Editing a minibinder against the copper chaperone PCu(A)C

The surface that the binder covers on PCu(A)C, a copper chaperone from Henriciella, consists of strands and adjoining loops, with several methionines lying among charged side chains. The target sequence may represent one domain of the protein. All structures and binding effects described here are computational estimates that only experiment could confirm.

Target sequence: MRLAALFLAPALLAACQPASTASDGEPVLSYTDAFIMAPIAGRDITMGGIEITVEGGDVRLTGVSSDVATTVETHSMAMVDDRMQMRPVDGWDLKAGDTLKLDRGGDHLMFFGVDEALAAGDTANITFYFDVAGREEPLTLEAEAEVRAQGE

Starting binder sequence: MIKYHWEDEETLNVTATAKVKNKKELLKVIQEIALAGAEEWKKRLPDADYDMFVKVEKDEDDEKDTYIFNFEIERR

In silico complex, binder last:
């Protein structure tokens, strides 16, 4: 048996120095499962969700916006005095290592003034705004959301 | 059908009846009524915060899997 030698071209090392200076204490945000429910025909309101994970520092979610809605509200759901309570809230505090899960049946997003053309299979952008101690400008997370069909 | 009743200038009751076969459908109906209630609230009180309280009861005298939904929306 004979080995056939394949010559690999030398790797070109472009010595572009990344001029990165890490920001000390800056949180890192990531997400999964971003979605918006396609609105029921004739309505311009819907709900949506996301799972956001925070690393490296604490943050406070203070606002949400979307390119397909006039207003996005953050809503909590909790049991209060043997009744399920839903209410708009100003946001949530998240510590490093926390995951915020917004989904049907819990804390969630409500979208108002939704584009009537929004349909299942589309994608949309949701922007999340976070306050961080020592930072004057909010930190943002841009999420690409899947538009999902209302039940099968 | 969803029915709306303003108890006073700052309290909105929203009621509906629906057939629900499982927990996924229950949550879907709750969310639909919550969205509808919030929409109706904003028509009258667009800048007011609210609390929405939800009660779901099985209708014992009707068809299997029929539930009564009562939402009370109050100004906070």

The 76-residue minibinder lays its first helix across target Ile45, Met47, Met110 and Phe112, while its third strand pairs with target Met84 and Met86 through backbone hydrogen bonds. Each step edits the baseline, the best design so far, and is judged against it.

The first step combines p.Ala36Tyr and p.Phe53Ile. Helix residue Ala36 grazes target Arg43 and Ile45, and strand residue Phe53 rests on target Arg83 and Gln85. If the binder takes on both edits, its predicted engagement is roughly preserved, and the baseline stands. Tyr36 packs against the residues that alanine only approached, and Ile53 keeps both partners of the ring, but binder Glu72 loses its salt bridge to target Arg83. Gains and losses may cancel.

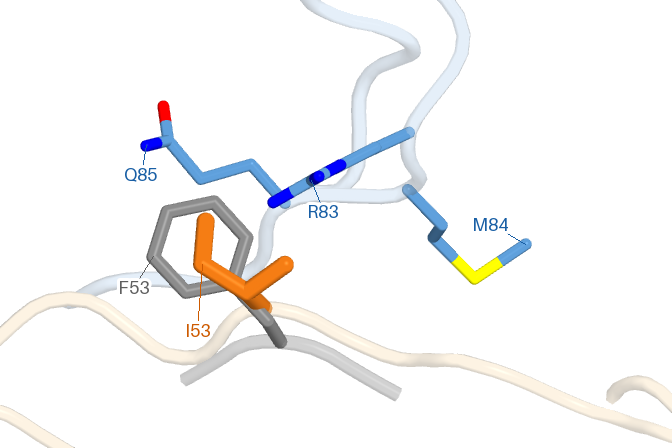
The p.Phe53Ile edit beside target Arg83, Met84 and Gln85, with the old side chain gray, the new one orange and target residues blue. Each close-up shows one of several predicted models, with close polar atoms joined by dashes; the text goes by what most predictions agree on, which may be fewer bonds.

Next come p.Lys28Thr and p.Glu32Gln, both in the helix. Lys28 has only glancing contact with target Arg104, Gln150 and Gly151, while Glu32 lies against target Ile40. The pair is modeled to enhance binding and enters the baseline. Thr28 hydrogen-bonds to target Arg104, and Gln32 adds a hydrogen bond to target Gln150 while retaining Ile40. Neutral polar groups plausibly suit these partners, particularly where a lysine stood near an arginine, though neither edit can be credited alone.

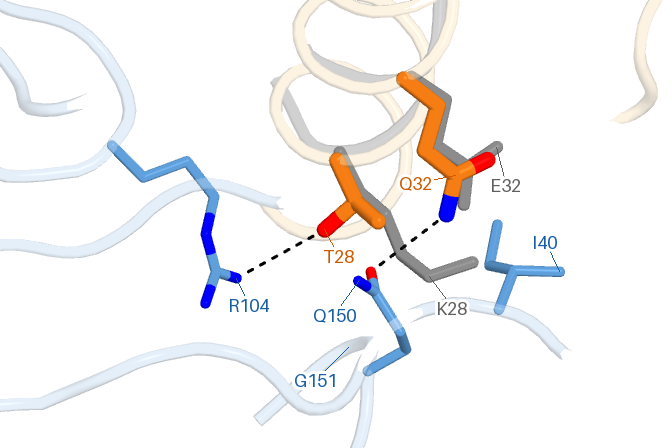
The p.Lys28Thr and p.Glu32Gln edits with target Ile40, Arg104, Gln150 and Gly151.

The edit p.Met52Val alters a strand residue that meets target Met86 through both side-chain packing and a backbone hydrogen bond. With valine swapped in, the binder ends up far weaker in the prediction, and methionine stays. Both interactions persist, so the contacts do not explain the loss. A short, branched side chain may fill the space less well than a long, flexible one.

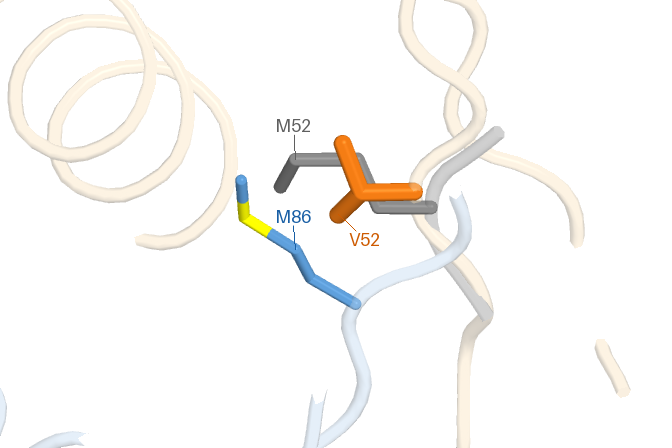
The p.Met52Val edit with target Met86.

In the helix, p.Ala36Lys is paired with p.Glu39Val. Ala36 skims target Arg43 and Ile45, and Glu39 packs on Ile45 near the like charge of target Asp44. Together the edits appear in the model to impair binding severely, and they are dropped. Val39 still meets Ile45, but Lys36 brings a positive charge close to Arg43, and binder Ala38 and Val54 lose their packing on target Phe112 and Met84, respectively. Repulsion may contribute.

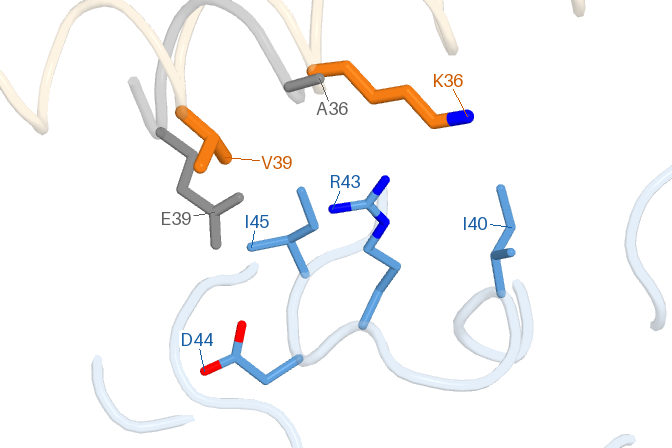
The p.Glu39Val and p.Ala36Lys edits with target Ile40, Arg43, Asp44 and Ile45.

The following step introduces p.Gln32Glu and p.Leu35Asp. Gln32 contacts target Ile40 and Gln150, while Leu35 sits on target Ile45, Thr46, Met47 and Met110. For this variant, binding is expected to fall far below the baseline, which is retained. No reliable bound arrangement emerges, so new contacts cannot be described. Since the starting binder accommodates Glu32, suspicion falls on Asp35, whose charge would be costly to bury against a largely nonpolar patch.

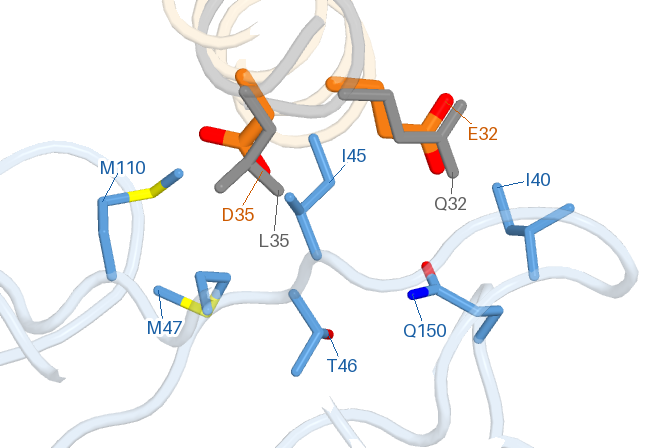
The p.Leu35Asp and p.Gln32Glu edits with target Ile40, Ile45, Thr46, Met47, Met110 and Gln150.

The edits p.Lys24Asn and p.Phe53Ser span helix and strand. Lys24 packs on target Glu152 and hydrogen-bonds to its backbone, close to the like charge of target Arg104; Phe53 covers target Arg83 and Gln85. Of the two designs, the better predicted binder is the baseline, by a wide margin. Asn24 scarcely reaches Arg104 and leaves Glu152, while Ser53 trades its packing for a hydrogen bond to Arg83. Binder Glu72 also loses its salt bridge. Reduced packing at either edited site could be responsible.

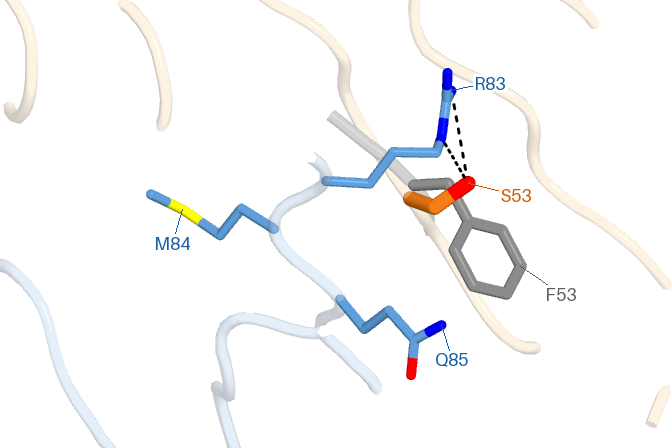
The p.Phe53Ser edit with target Arg83, Met84 and Gln85.

Another step shortens two helix side chains, through p.Leu35Gly and p.Glu39Asp. Leu35 occupies the patch around target Ile45 and Met110, and Glu39 touches Ile45 near target Asp44. If the binder adopts both, its engagement will likely be enhanced, and they are carried forward. Gly35 makes little contact, but Asp39 adds packing on target Phe112 despite remaining near Asp44. Binder Thr28 now reaches target Met37, and binder Gln31 hydrogen-bonds to the backbone of target Gly105 and Gly106. Removing bulk may let the helix settle differently, although the two edits are not separated.

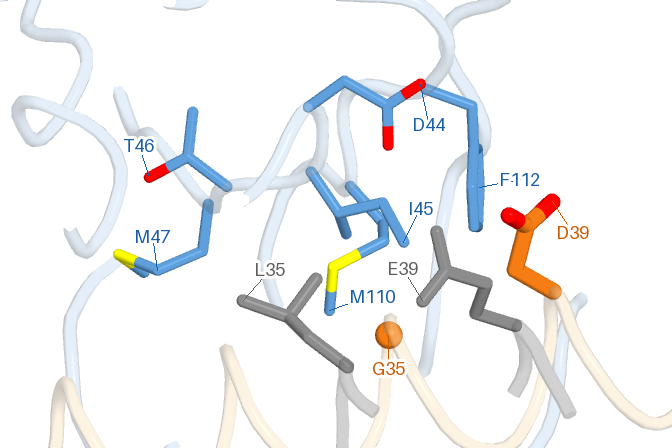
The p.Leu35Gly and p.Glu39Asp edits with target Asp44, Ile45, Thr46, Met47, Met110 and Phe112.

The single edit p.Glu25Asp concerns a helix residue that just brushes target Gln150 and Gly151. As modeled, it leaves binding essentially unaffected and is not adopted. Asp25 packs on Gln150 and hydrogen-bonds to the backbone of Gly151, while binder Lys24 comes near the like charge of target Arg104. That repulsion may offset the added contacts.

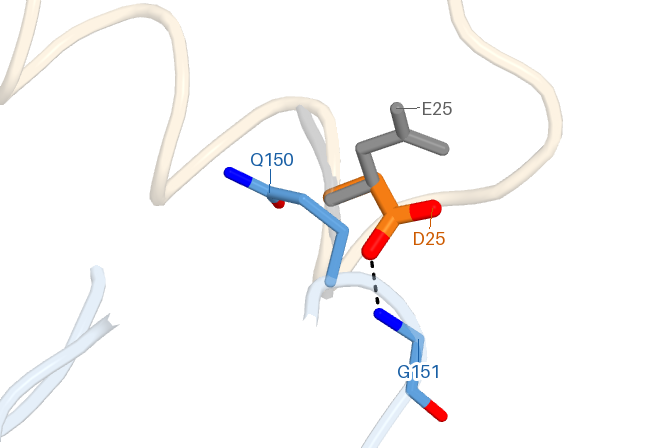
The p.Glu25Asp edit with target Gln150 and Gly151.

On the strand, p.Asp51Tyr replaces a residue that touches target Gln85 and forms a salt bridge with target Arg87. With tyrosine in place, the binder is predicted to bind much like the baseline, which remains unchanged. Tyr51 lies against both residues, so ring packing may compensate for the lost charge pair.

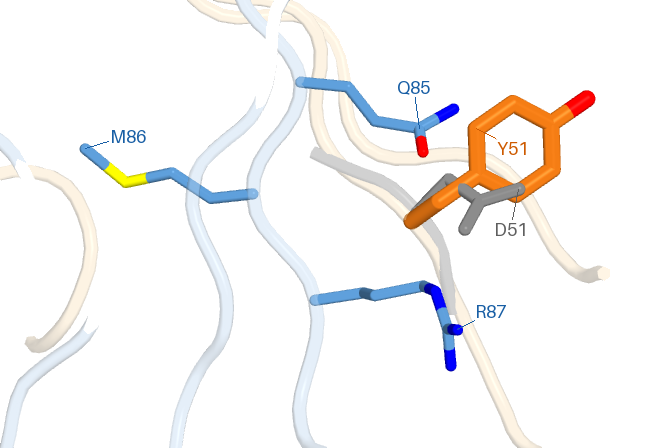
The p.Asp51Tyr edit with target Gln85, Met86 and Arg87.

The pair p.Ala38Leu and p.Tyr50Ala adds bulk to the helix and removes it from the strand. Binder Ala38 rests on target Phe112, and Tyr50 on target Pro88. The edits appear to have little effect on computed binding and are set aside. Both new side chains make only marginal contact, but binder Ile30 and Phe71 gain packing on target Met86, and binder Gln31 on target Met77, perhaps making up the difference.

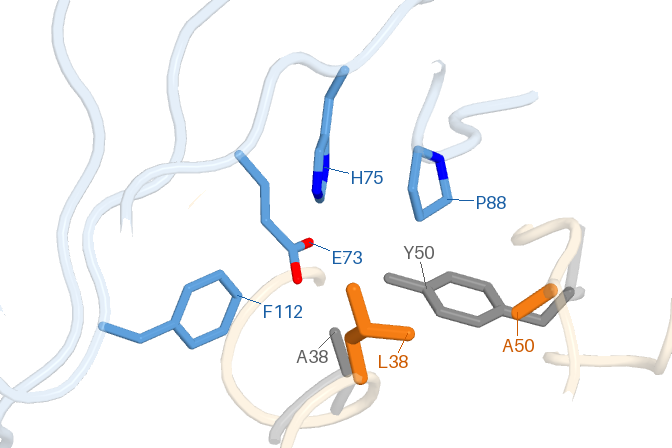
The p.Tyr50Ala and p.Ala38Leu edits with target Glu73, His75, Pro88 and Phe112.

The edit p.Ala38Leu recurs alongside p.Gln31Leu. Binder Ala38 meets target Phe112, while helix residue Gln31 packs on target Met47, Arg104 and His108 and hydrogen-bonds to His108 and the backbone of Gly105 and Gly106. Binding is expected to decrease sharply, so the baseline holds. Leu38 stays on Phe112 and Leu31 on Met47 and His108, but the glutamine's hydrogen bonds vanish, as does the one from binder Thr28 to Arg104. Leu38 was tolerated in the previous pairing, which suggests, without isolating it, that position 31 needs a polar group.

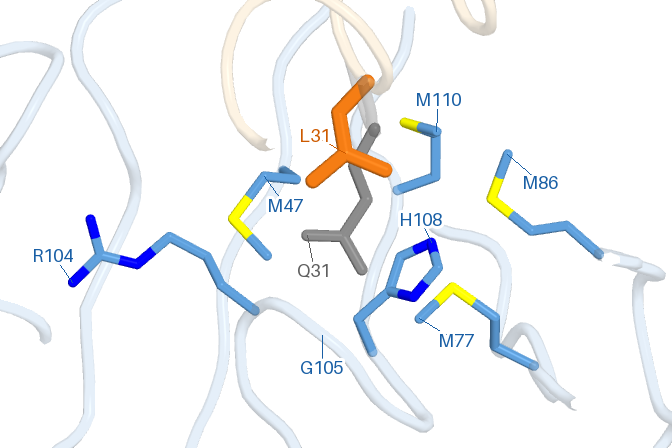
The p.Gln31Leu edit with target Met47, Met77, Met86, Arg104, Gly105, His108 and Met110.

Two further helix edits are p.Glu25Asn and p.Ala34Pro. Glu25 lies at the fringe of target Gln150 and Gly151, and Ala34 packs on target Met86. Between baseline and variant, the prediction strongly favors the baseline. Asn25 hydrogen-bonds to Gln150 and Pro34 retains Met86, yet binder Thr28 loses its bond to target Arg104. Proline lacks the backbone hydrogen that a helix relies on, making distortion a plausible cause.

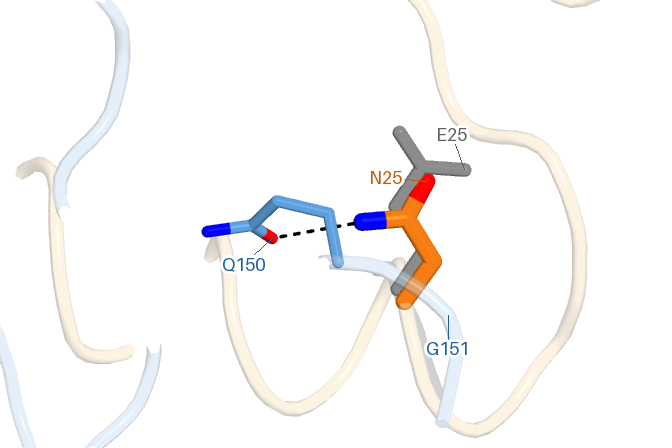
The p.Glu25Asn edit with target Gln150 and Gly151.

The next step joins p.Ile2Met with p.Phe53Val. Ile2, in a binder loop, packs on target Arg43, and Phe53 spans target Arg83 and Gln85. If the binder takes on these edits, its engagement will likely be impaired, so neither is kept. Met2 hardly reaches Arg43, and Val53 contacts only Arg83. Alongside the isoleucine and serine variants, this suggests that position 53 benefits from covering both partners, though each variant carried a second edit.

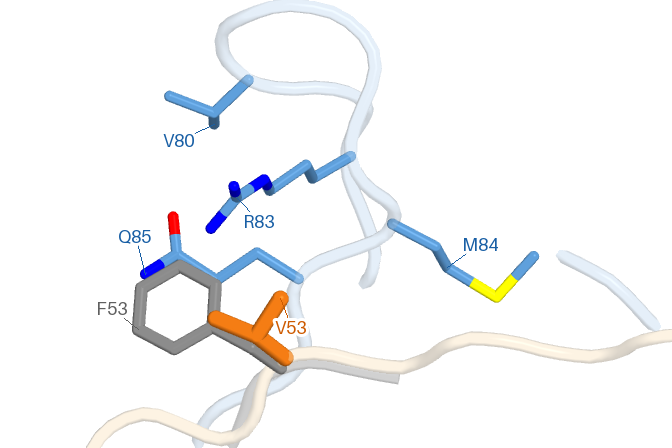
The p.Phe53Val edit with target Val80, Arg83, Met84 and Gln85.

The edits p.Gln31Glu and p.Asp51Asn move an acidic group from strand to helix. Gln31 hydrogen-bonds to target Gly105, Gly106 and His108, and Asp51 pairs with target Arg87. Modeled binding is about the same, and the baseline continues. Glu31 gives up those bonds but keeps target Met47 and forms a salt bridge with target Arg104, while Asn51 exchanges its salt bridge for a hydrogen bond to target Gln85. Unlike leucine, glutamate at 31 offers a polar substitute, which may explain the tolerance.

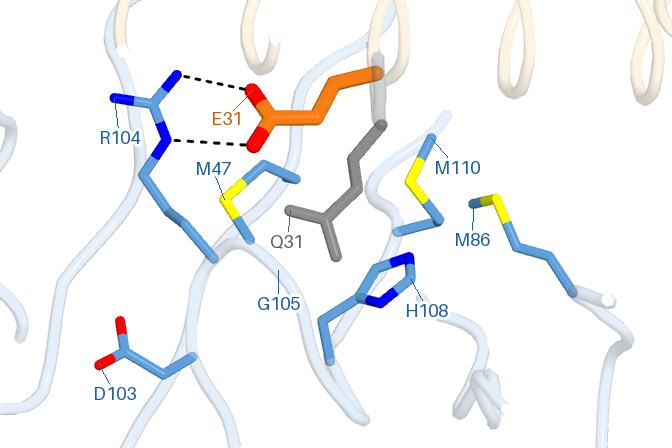
The p.Gln31Glu edit with target Met47, Met86, Asp103, Arg104, Gly105, His108 and Met110.

With p.Lys24Ser, the change falls on a helix residue that now only skirts target Arg104, Gly151 and Glu152. Swapping in serine gives a weaker predicted binder, and lysine is retained. Ser24 hydrogen-bonds to Arg104, while binder Thr28 ceases to. The new bond may displace a more useful one, and serine, like the earlier asparagine, lacks lysine's reach.

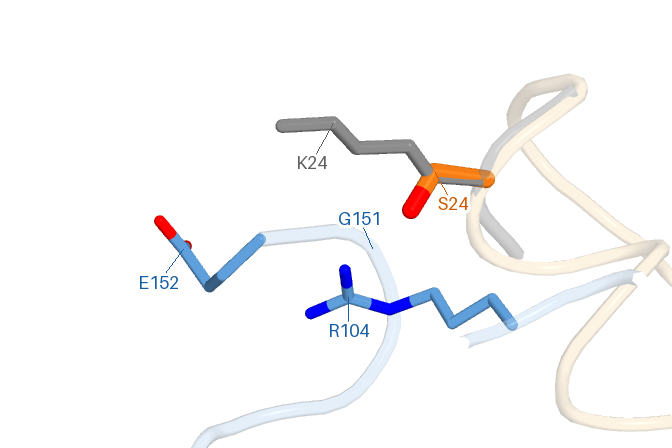
The p.Lys24Ser edit with target Arg104, Gly151 and Glu152.

The edit p.Thr28Asn addresses the helix residue that packs on target Met37 and hydrogen-bonds to target Arg104. It appears to impair computed binding greatly and is discarded. Asn28 touches both residues but makes no hydrogen bond, and binder Gln32 loses its bonds to target Gln150 and the backbone of target Ala38. Polarity alone seems insufficient; the placement of threonine's hydroxyl probably matters.

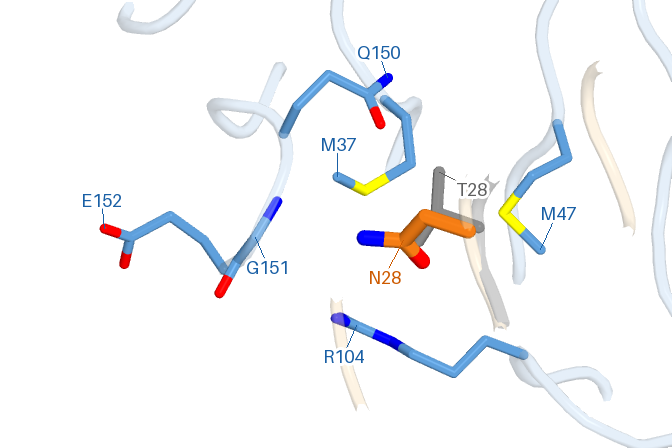
The p.Thr28Asn edit with target Met37, Met47, Arg104, Gln150, Gly151 and Glu152.

At the adjacent helix position, p.Val29Leu replaces a residue in faint contact with target Gln150. Binding is expected to increase relative to the baseline, and the edit is kept. Leu29 packs on target Ile40, suggesting that the longer side chain reaches a nonpolar surface that valine misses.

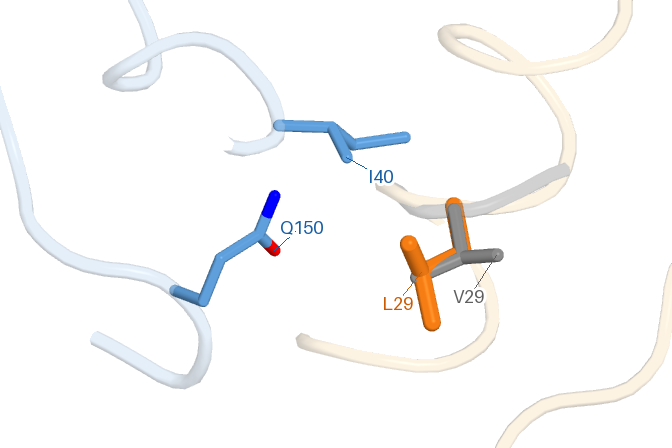
The p.Val29Leu edit with target Ile40 and Gln150.

The best design overall carries p.Lys28Thr, p.Val29Leu, p.Glu32Gln, p.Leu35Gly and p.Glu39Asp. It is predicted to bind far better than the starting binder, with a confidently modeled interface.

Final binder sequence: MIKYHWEDEETLNVTATAKVKNKKELLTLIQQIAGAGADEWKKRLPDADYDMFVKVEKDEDDEKDTYIFNFEIERR

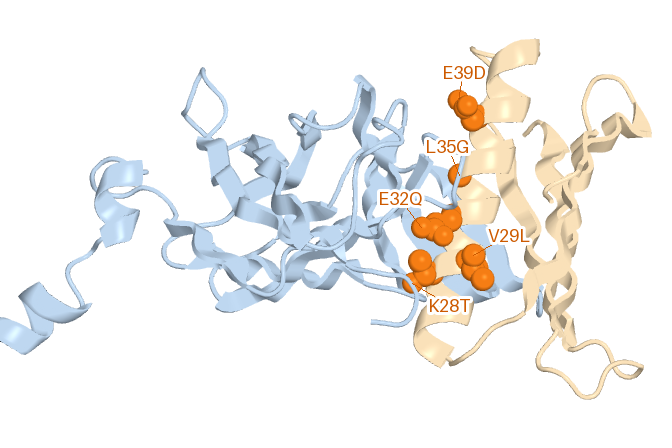
The whole final complex, with the target pale blue, the binder pale orange and side chains that differ from the start shown as orange spheres.

Against this target, the predictions favor a helix with well-placed polar groups: Thr28 toward target Arg104, glutamine or possibly glutamate at 31 beside target Arg104 to His108, and Gln32 toward target Ala38, Thr46 and Gln150. They also favor Leu29 against target Ile40, lysine over serine at 24, and the compact pairing of Gly35 with Asp39 near target Ile45 and Phe112. Along the binder strand, they favor backbone pairing with target Met84 and Met86, methionine at 52, and a hydrophobic residue at 53 large enough to cover target Arg83 and Gln85. Binder position 51 is more permissive.

The predictions argue directly against Ser24, Asn28 and Val52 in the binder. With less certainty, because the edits came in pairs, they also discourage leucine at 31, proline within the helix, an acid at 35, a positive charge facing target Arg43, and small side chains at 53.